Successive variants of a nanobody against the endoribonuclease YbeY

The target was the endoribonuclease YbeY from the bacterium *Calditerrivibrio nitroreducens*, modelled as a single chain that may represent one domain of the protein. YbeY is a widely conserved bacterial metalloenzyme involved in the maturation of ribosomal RNA.

The target sequence was: MEIIFLIDNEKDYPLNVDMLQDISYEILKHEKISFPFNTAEISLVITDDEEMKEINRLYRKIDSTTDVLSFPINDGKDIKSNILGDIVISYDKAKSQSVENECTIEEEIAFLFIHGLLHLLGYDHDSSEVDEKEMFEMQEDFFQKFFNK

The site considered here lay mostly on helices. It included Q97, E100, N101, E107, E108 and F111, then E129, V130, E132, K133, F136, E137, E140, F143 and Q144, with C103 in a neighbouring loop. Its surface was strongly acidic, but it also offered a lysine, K133, and exposed aromatic rings, notably F111 and F136. A binder could therefore use nonpolar contact, hydrogen bonding or positive charge there.

The binder was a nanobody, a single antibody domain that recognises its target mainly through three loops, CDR1, CDR2 and CDR3. Its residues were numbered sequentially along the chain.

The starting sequence was: QVQLVESGGGSVQAGGSLRLSCAASGRISSIKYMAWFRQAPGKERENVAVINWVLDITYYAESVKGRFTISRDNAKNTVYLQMNSLKPEDTAVYYCAALAFDIEDITEPEYYSYWGQGTQVTVSS

Folding the sequences together gives this model.
């Protein structure tokens, strides 16, 4: 399985792409997910609160910033495309949350990225309270595996 | 992971007061709600009070309305339960809990991801 990132990081925020690739590989392997051409493509946008607020307003109709948004291509159906979708992370939120959580910015970005990736894989597709709990537990478990936190 | 540590339990005569504290540490940005639950011997764990971590909106079980107050100290990441006019029926182990996602039913214990070890409250006649 080959993981391809399409990265939009116009402000050149520090980003450990190799770490995010490793995390993606382990999640896809653990979940036994297969794709056409044995590749998975993920669009990753790292941005600020100002742009995040605009994206959230435009696509979610919420006039505020948030920490991570995701836009899946496979939309809760059987996976038909090796293009998984978009994950958008606010670096400003990751920075403030890393201080709150007493972790590095790199660790916080990883936590948010895992959340976004699980959304792209459809783990919240019916939005039930049980699915949300299960997805959060998966996010915590994968994060703990990589960071012992 | 969020760690929760309760304190402030003890014994008191009916009509007395106690204040419980719950200190949160770890990934506290994951918290959406904090709550107090209690469990008397031989009974199911029941919700006592809930506070929205961001908005300070509170909810109380009917049996404690007007007597108990949940509050938080943002600087200390601590939630309090002020218990006044205590009754023998309030005797239980009190648990602090944290809910990491938004849901409609914030009083159901099975949705809470993090739990303290509990603190005993005993109210004698």
């Amino acid at each position: 399985m080959e993981i391809i990132f399409l990265i939009d990081n116009e402000k050149d925020y520090p980003l450990n792409v190799d770490m995010l690739q490793d995390i993606s590989y382990e999640i896809l392997k653990h979940e036994k997910i297969s794709f056409p051409f044995n590749t998975a493509e993920i669009s990753l946008v790292i941005t600020d609160d100002e742009e995040m607020k605009e994206i959230n307003r435009l696509y979610r109709k919420i006039d505020s910033t948030t920490d991570v948004l995701s836009f899946p291509i496979n939309d809760g159906k059987d996976i038909k495309s090796n293009i998984l979708g978009d994950i958008v992370i606010s670096y400003d939120k990751a920075k403030s949350q890393s201080v709150e959580n007493e972790c590095t910015i790199e660790e916080e970005i990883a936590f948010l990225f895992i959340h976004g990736l699980l959304h792209l894989l459809g783990y919240d597709h019916d939005s039930s309270e049980v699915d949300e709990k299960e997805m959060f537990e998966m996010q915590e478990d994968f994060f703990q595996k990589f960071f012992n936190k | 992971q969020v760690q929760l540590v309760e304190s402030g339990g003890g014994s008191v005569q009916a009509g007395g007061s106690l204040r419980l504290s719950c200190a949160a540490s770890g990934r506290i940005s994951s918290i959406k709600y904090m709550a107090w639950f209690r469990q008397a011997p031989g009974k199911e764990r029941e919700n006592v009070a809930v506070i929205n971590w961001v908005l300070d909106i509170t909810y109380y079980a009917e049996s404690v309305k007007g007597r108990f107050t949940i509050s938080r100290d943002n600087a200390k990441n601590t939630v309090y339960l002020q218990m006044n006019s205590l009754k023998p029926e309030d005797t239980a182990v009190y648990y602090c809990a944290a809910l990491a996602f938004d849901i409609e039913d914030i009083t159901e214990p099975e949705y809470y991801s993090y739990w303290g070890q509990g603190t005993q409250v005993t109210v004698s006649s």

The starting nanobody had no reliably predicted placement on the target. Every structure and every outcome below was computed, and no binding was measured. Each variant was compared with the best design so far, called the incumbent, and replaced it only if it ranked better.

The first variant combined S30G in CDR1 with Y114R near the end of CDR3. Because the starting pose was uncertain, no contact could be assigned to either original residue. The pair was expected to reduce affinity, and the starting design remained the incumbent. The variant also lacked a dependable pose. Replacing an aromatic ring with a long, positively charged chain may have removed useful nonpolar surface, but the contacts could not test this, or separate it from the effect of glycine.

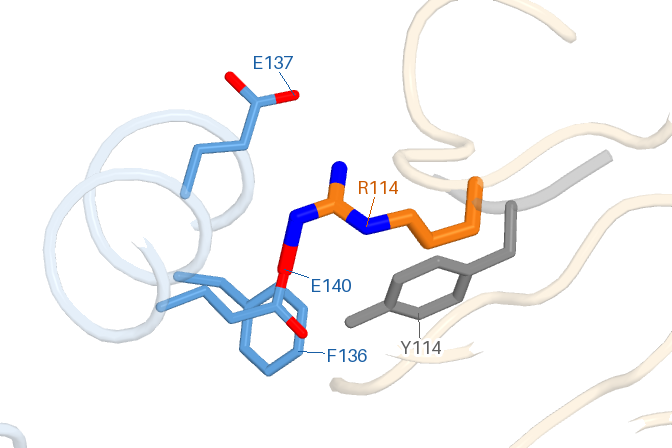
Close-up of Y114R, with the old side chain in gray, the new one in orange and target residues F136, E137 and E140 in blue. Only one of the repeated predictions is pictured each time, with dashes for its possible hydrogen bonds; the discussion ignores those that don't recur across predictions.

The second variant again carried Y114R, this time with A100V, which enlarged a small nonpolar residue in CDR3. Neither original residue had an assignable contact. Computed binding went down relative to the incumbent, which was kept. No trustworthy placement emerged, so the contacts did not explain the result. Y114R had now appeared in two lower-ranked pairs, though never alone.

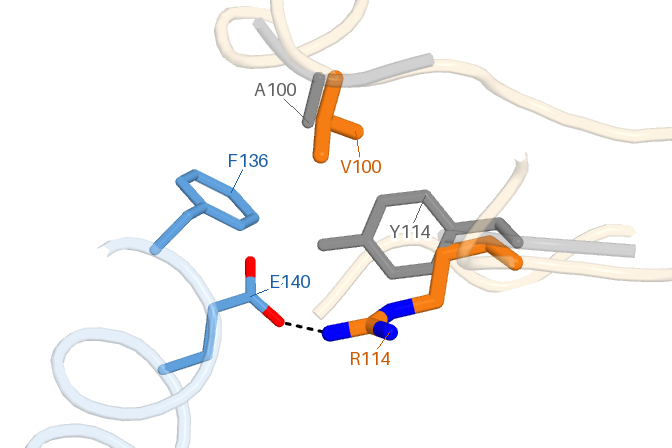
Close-up of Y114R and A100V, with target residues F136 and E140.

The third variant paired S30P in CDR1 with S113R in CDR3. Both serines were small and polar, and neither had a known partner on the target. This variant ranked worse, and the starting design stayed in place. The prediction gave no firm interface for P30 or R113. Proline restricts a loop's backbone and arginine adds bulk and charge, but the result could not be assigned to either.

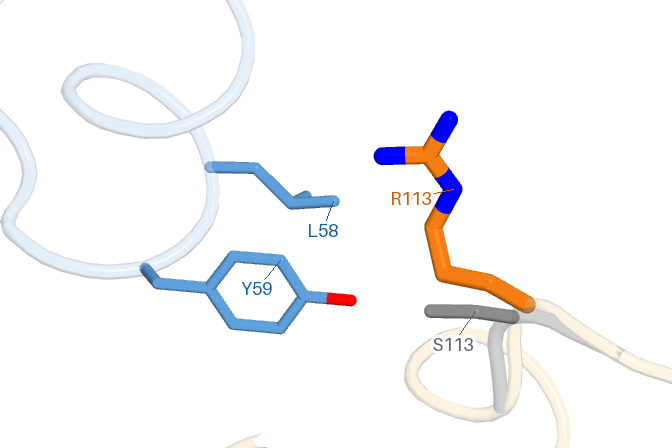
Close-up of S113R, with the old binder laid onto the new pose and target residues L58 and Y59 drawn.

The fourth variant changed two CDR3 positions, F101I and S113I. Both original residues still lacked assignable contacts. The predicted effect was positive, and this double variant became the incumbent. A usable pose now appeared, in which I101 lay against the target's E132 and K133, while I113 met K133 and F136. The nonpolar isoleucines probably suited F136 and the carbon-rich part of K133's side chain. Since F101 was also nonpolar, greasiness alone did not explain that exchange, and the two contributions remained unseparated.

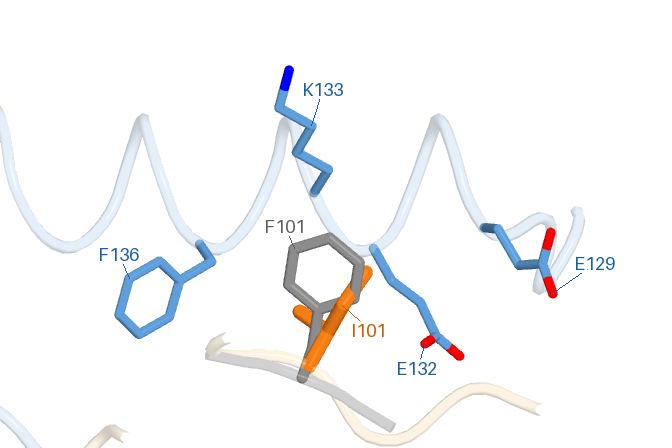
Close-up of F101I, with target residues E129, E132, K133 and F136.

The fifth variant tested I101R alone. In the incumbent, I101 packed against the target's E132 and K133. The substitution was predicted to be strongly harmful, and I101 was retained. The variant lost its dependable pose, leaving R101 without an assigned contact. Arginine could in principle have paired with E132, but it would also have brought positive charge towards K133 while giving up isoleucine's compact nonpolar surface. That loss was a plausible reason for the result.

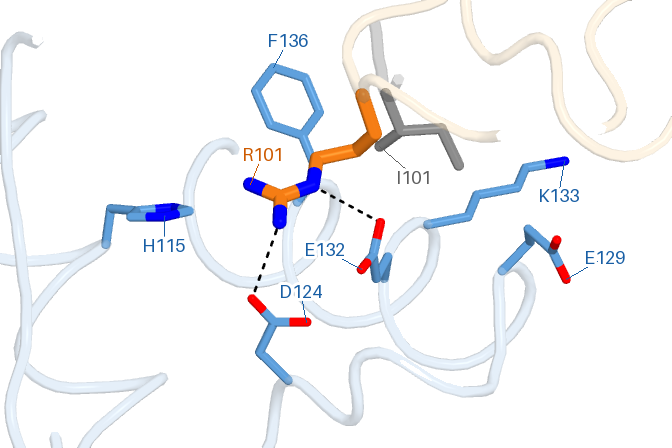
Close-up of I101R, with target residues H115, D124, E129, E132, K133 and F136.

The sixth variant joined S29T in CDR1 to D105N in CDR3. S29 had touched the target's Q97 and formed hydrogen bonds to N101 through both its backbone and its side chain. D105 made only marginal contact with E129. Together the substitutions were expected to enhance affinity, and both were carried forward. T29 kept the earlier interactions and added contact with E100. N105 now packed against E129 and hydrogen-bonded to it through both backbone and side chain, while the backbone of the binder's E104 gained a further bond to E129. Removing a negative charge beside an acidic residue probably helped, although the share owed to S29T was unknown.

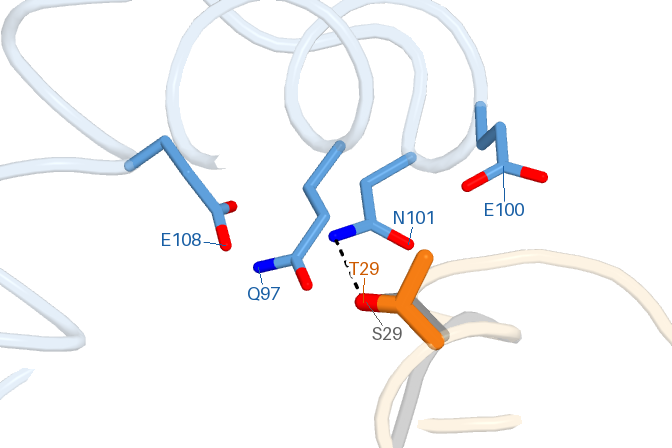
Close-up of S29T, with target residues Q97, E100, N101 and E108.

The seventh variant introduced two positive charges, T29K in CDR1 and E104R in CDR3. T29 had contacted the target's Q97, E100 and N101, with hydrogen bonds to N101, whereas E104 had reached E129 through its backbone. Computed binding went down sharply, and the incumbent was unchanged. No reliable pose survived for either new residue. Charge offered no ready explanation, because both positions faced an acidic surface, and the pair did not show which substitution was responsible.

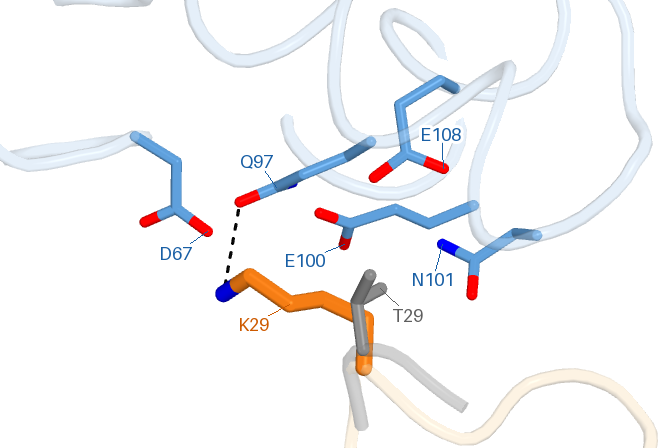
Close-up of T29K, with target residues D67, Q97, E100, N101 and E108.

The eighth variant combined A100I with Y111D, both in CDR3. A100 had packed against the target's F136, and Y111 against E129 and V130. The variant ranked far worse and was not adopted. I100 still met F136, but D111 retained only a slight contact with K133. The backbone bond from the binder's E104 to E129 disappeared, as did the packing and a hydrogen bond of N105 there. Placing a negative charge near E129 probably caused repulsion, though a contribution from the larger residue at position 100 could not be excluded.

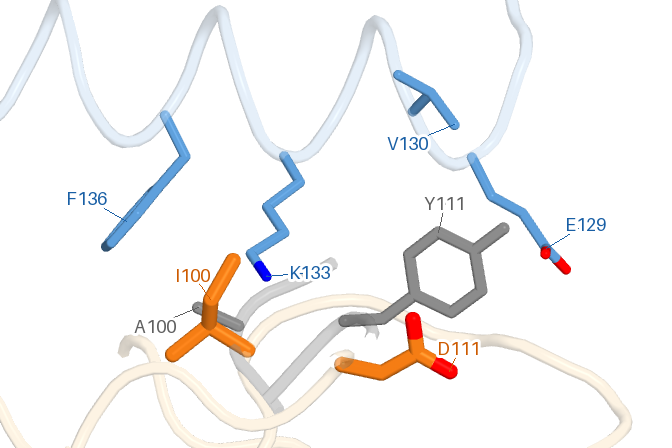
Close-up of Y111D and A100I, with target residues E129, V130, K133 and F136.

The ninth variant placed arginine at two positions, S30R in CDR1 and I101R in CDR3. S30 had touched the target's F136, and I101 had packed against E132 and K133. A strongly negative effect was predicted, so both original residues were kept. Neither arginine had a dependable placement. The isolated I101R had already been sharply unfavourable in an earlier incumbent, so the loss of nonpolar contact at 101 probably contributed again. The separate effect of S30R remained unknown.

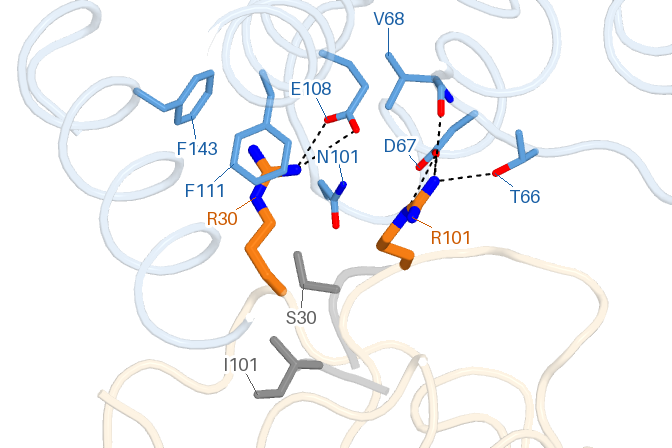
Close-up of S30R and I101R, with target residues T66, D67, V68, N101, E108, F111 and F143.

The tenth variant was the single substitution P109E in CDR3. P109 had made no steady contact with the target. The change was predicted to be harmless, with a ranking about equal to the incumbent's, and P109 was retained. E109 likewise found no steady partner. Its distance from the interface probably explained why adding a negative charge mattered so little.

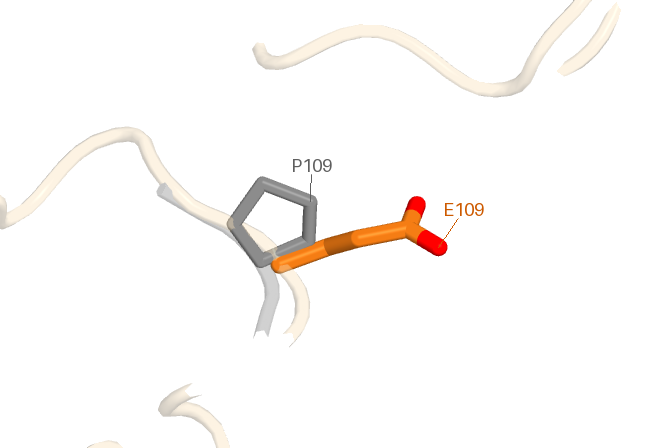
Close-up of P109E, with no target residue close enough to be drawn.

The eleventh variant made two changes in CDR1, S30V and Y33H. S30 had packed against the target's F136, while Y33 had no steady contact. The pair ranked better and became the incumbent. V30 now reached both F111 and F136, and I101 also gained contact with F136. Some interactions were lost: I28 left E100, and hydrogen bonds to E129 from the backbone of E104 and the side chain of N105 disappeared. Valine's nonpolar surface probably suited the two phenylalanines better than serine's hydroxyl did. H33 made no steady contact, but its influence was not tested separately.

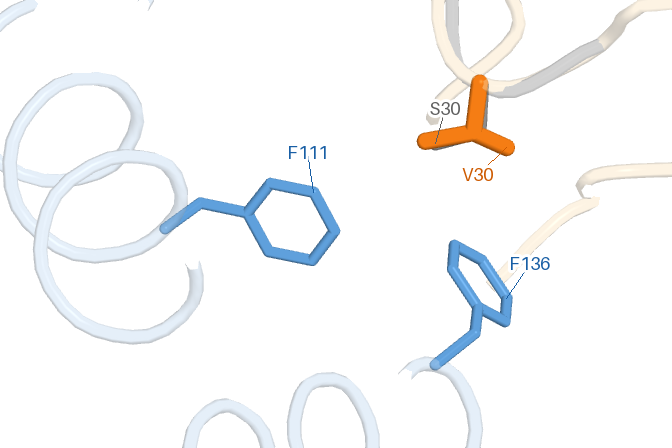
Close-up of S30V, with target residues F111 and F136.

The twelfth variant combined I103T and Y111L in CDR3. Both original side chains had packed against the target's E129. The predicted effect was close to nil, and the incumbent stayed. T103 kept its packing and added a hydrogen bond to E129, while L111 also remained against that residue. N105 regained a side-chain bond to E129, but I101 exchanged its contact with F136 for one with E129. These gains and losses may have offset one another.

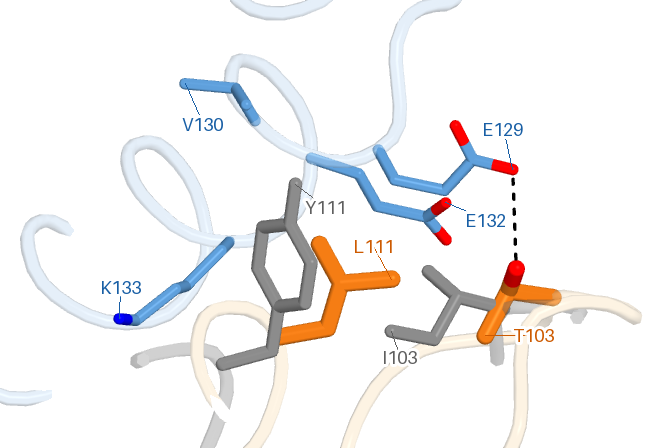
Close-up of Y111L and I103T, with target residues E129, V130, E132 and K133.

The thirteenth variant isolated Y111L. Y111 had rested against the target's E129. Once more the ranking scarcely moved, and tyrosine was retained. L111 kept the contact with E129, and the backbone of N105 gained a hydrogen bond there, although I101 lost its contact with F136. Preserving an uncharged side chain of substantial size at 111 was probably enough to maintain the local packing.

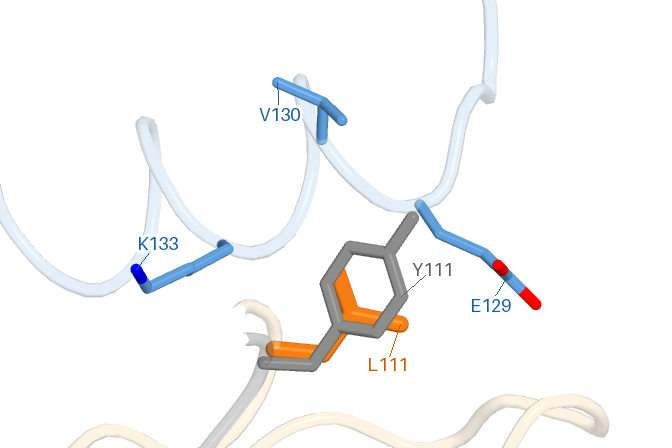
Close-up of Y111L, with target residues E129, V130 and K133.

The fourteenth variant turned to CDR2 with L55D, which replaced a nonpolar side chain with an acidic one. L55 had made no steady contact with the target. The substitution was predicted to be helpful, and D55 was carried forward. It too lacked a steady contact, so the interface did not explain the improvement.

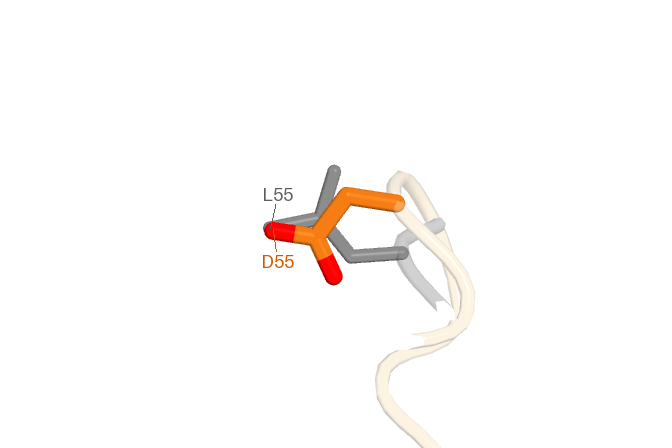
Close-up of L55D, with no target residue close enough to be drawn.

The fifteenth variant was M34I in CDR1, an exchange of one nonpolar residue for another. M34 had no steady contact with the target. Computed binding was essentially unchanged, and methionine was kept. I34 also stayed away from the interface, and the similar polarity of the two side chains was consistent with the small effect.

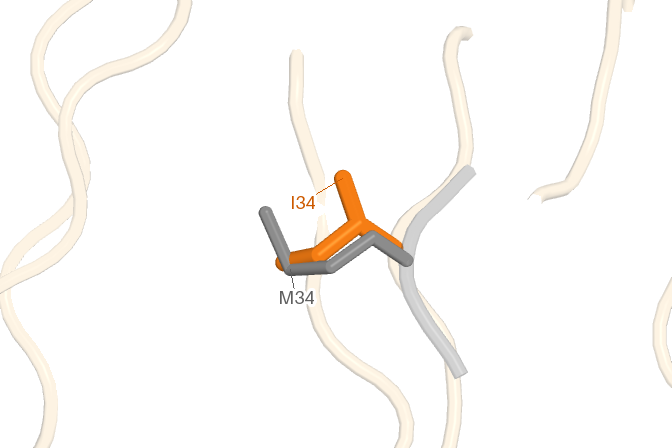
Close-up of M34I, with no target residue close enough to be drawn.

The sixteenth variant paired I103T with E108N, both in CDR3. I103 had packed against the target's E129, while the binder's own E108 had no steady partner. The combination ranked about level with the incumbent and was not adopted. T103 again packed against E129 and hydrogen-bonded to it. N105 gained a side-chain bond to E129, and I101 also came into contact there. N108 remained without a steady contact. The added polar interactions evidently brought no clear predicted advantage.

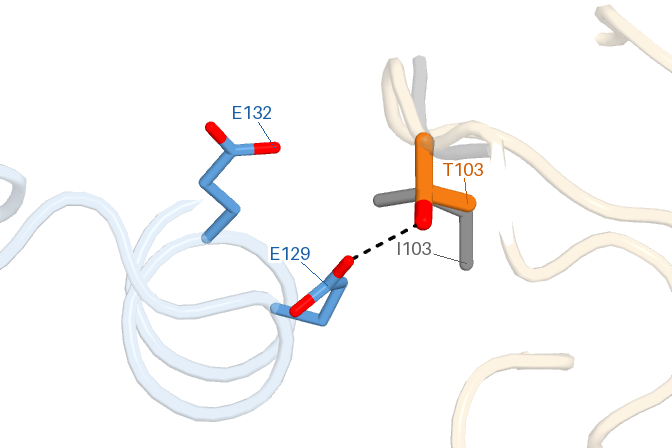
Close-up of I103T, with target residues E129 and E132.

The overall best design was therefore the incumbent formed by L55D, which also carried S29T, S30V, Y33H, F101I, D105N and S113I. It ranked far better than the starting nanobody, and its predicted interface was moderately confident.

The final sequence was: QVQLVESGGGSVQAGGSLRLSCAASGRITVIKHMAWFRQAPGKERENVAVINWVDDITYYAESVKGRFTISRDNAKNTVYLQMNSLKPEDTAVYYCAALAIDIENITEPEYYIYWGQGTQVTVSS

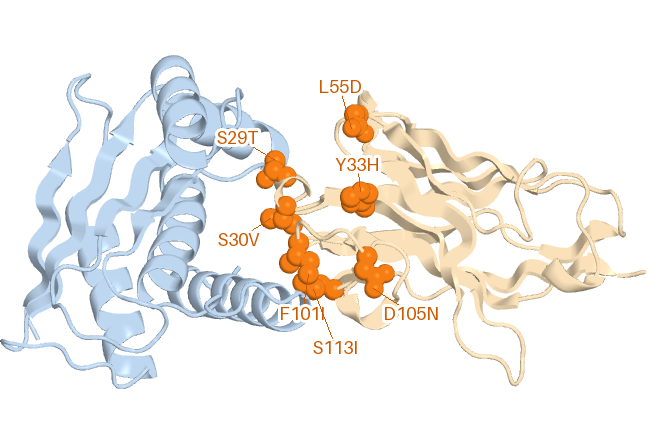
The whole final complex, with the target in pale blue, the binder in pale orange and the side chains that differ from the start shown as orange spheres.

Taken together, the predictions favored a binder that set nonpolar side chains against F111, F136 and K133 and surrounded them with polar contacts to the acidic helices. In CDR1, V30 covered F111 and F136, T29 contacted Q97, E100 and N101, and R27 formed a salt bridge with the target's E108. In CDR3, I101 and I113 supplied nonpolar contact around K133 and F136, while Y114 packed against F136 and E140 and hydrogen-bonded to E140. The clearest warning was against arginine at 101, which was sharply unfavourable even alone. Facing E129, position 111 accepted tyrosine or leucine, and position 103 appeared to accept isoleucine or threonine. Aspartate at 111 was best avoided, although it was tested only alongside A100I. The evidence was also shared for arginine at 114, lysine at 29 and the favourable changes at 29, 30, 101, 105 and 113, since each was tested only in combination. D55 was favored on its own, but for no reason visible at the interface.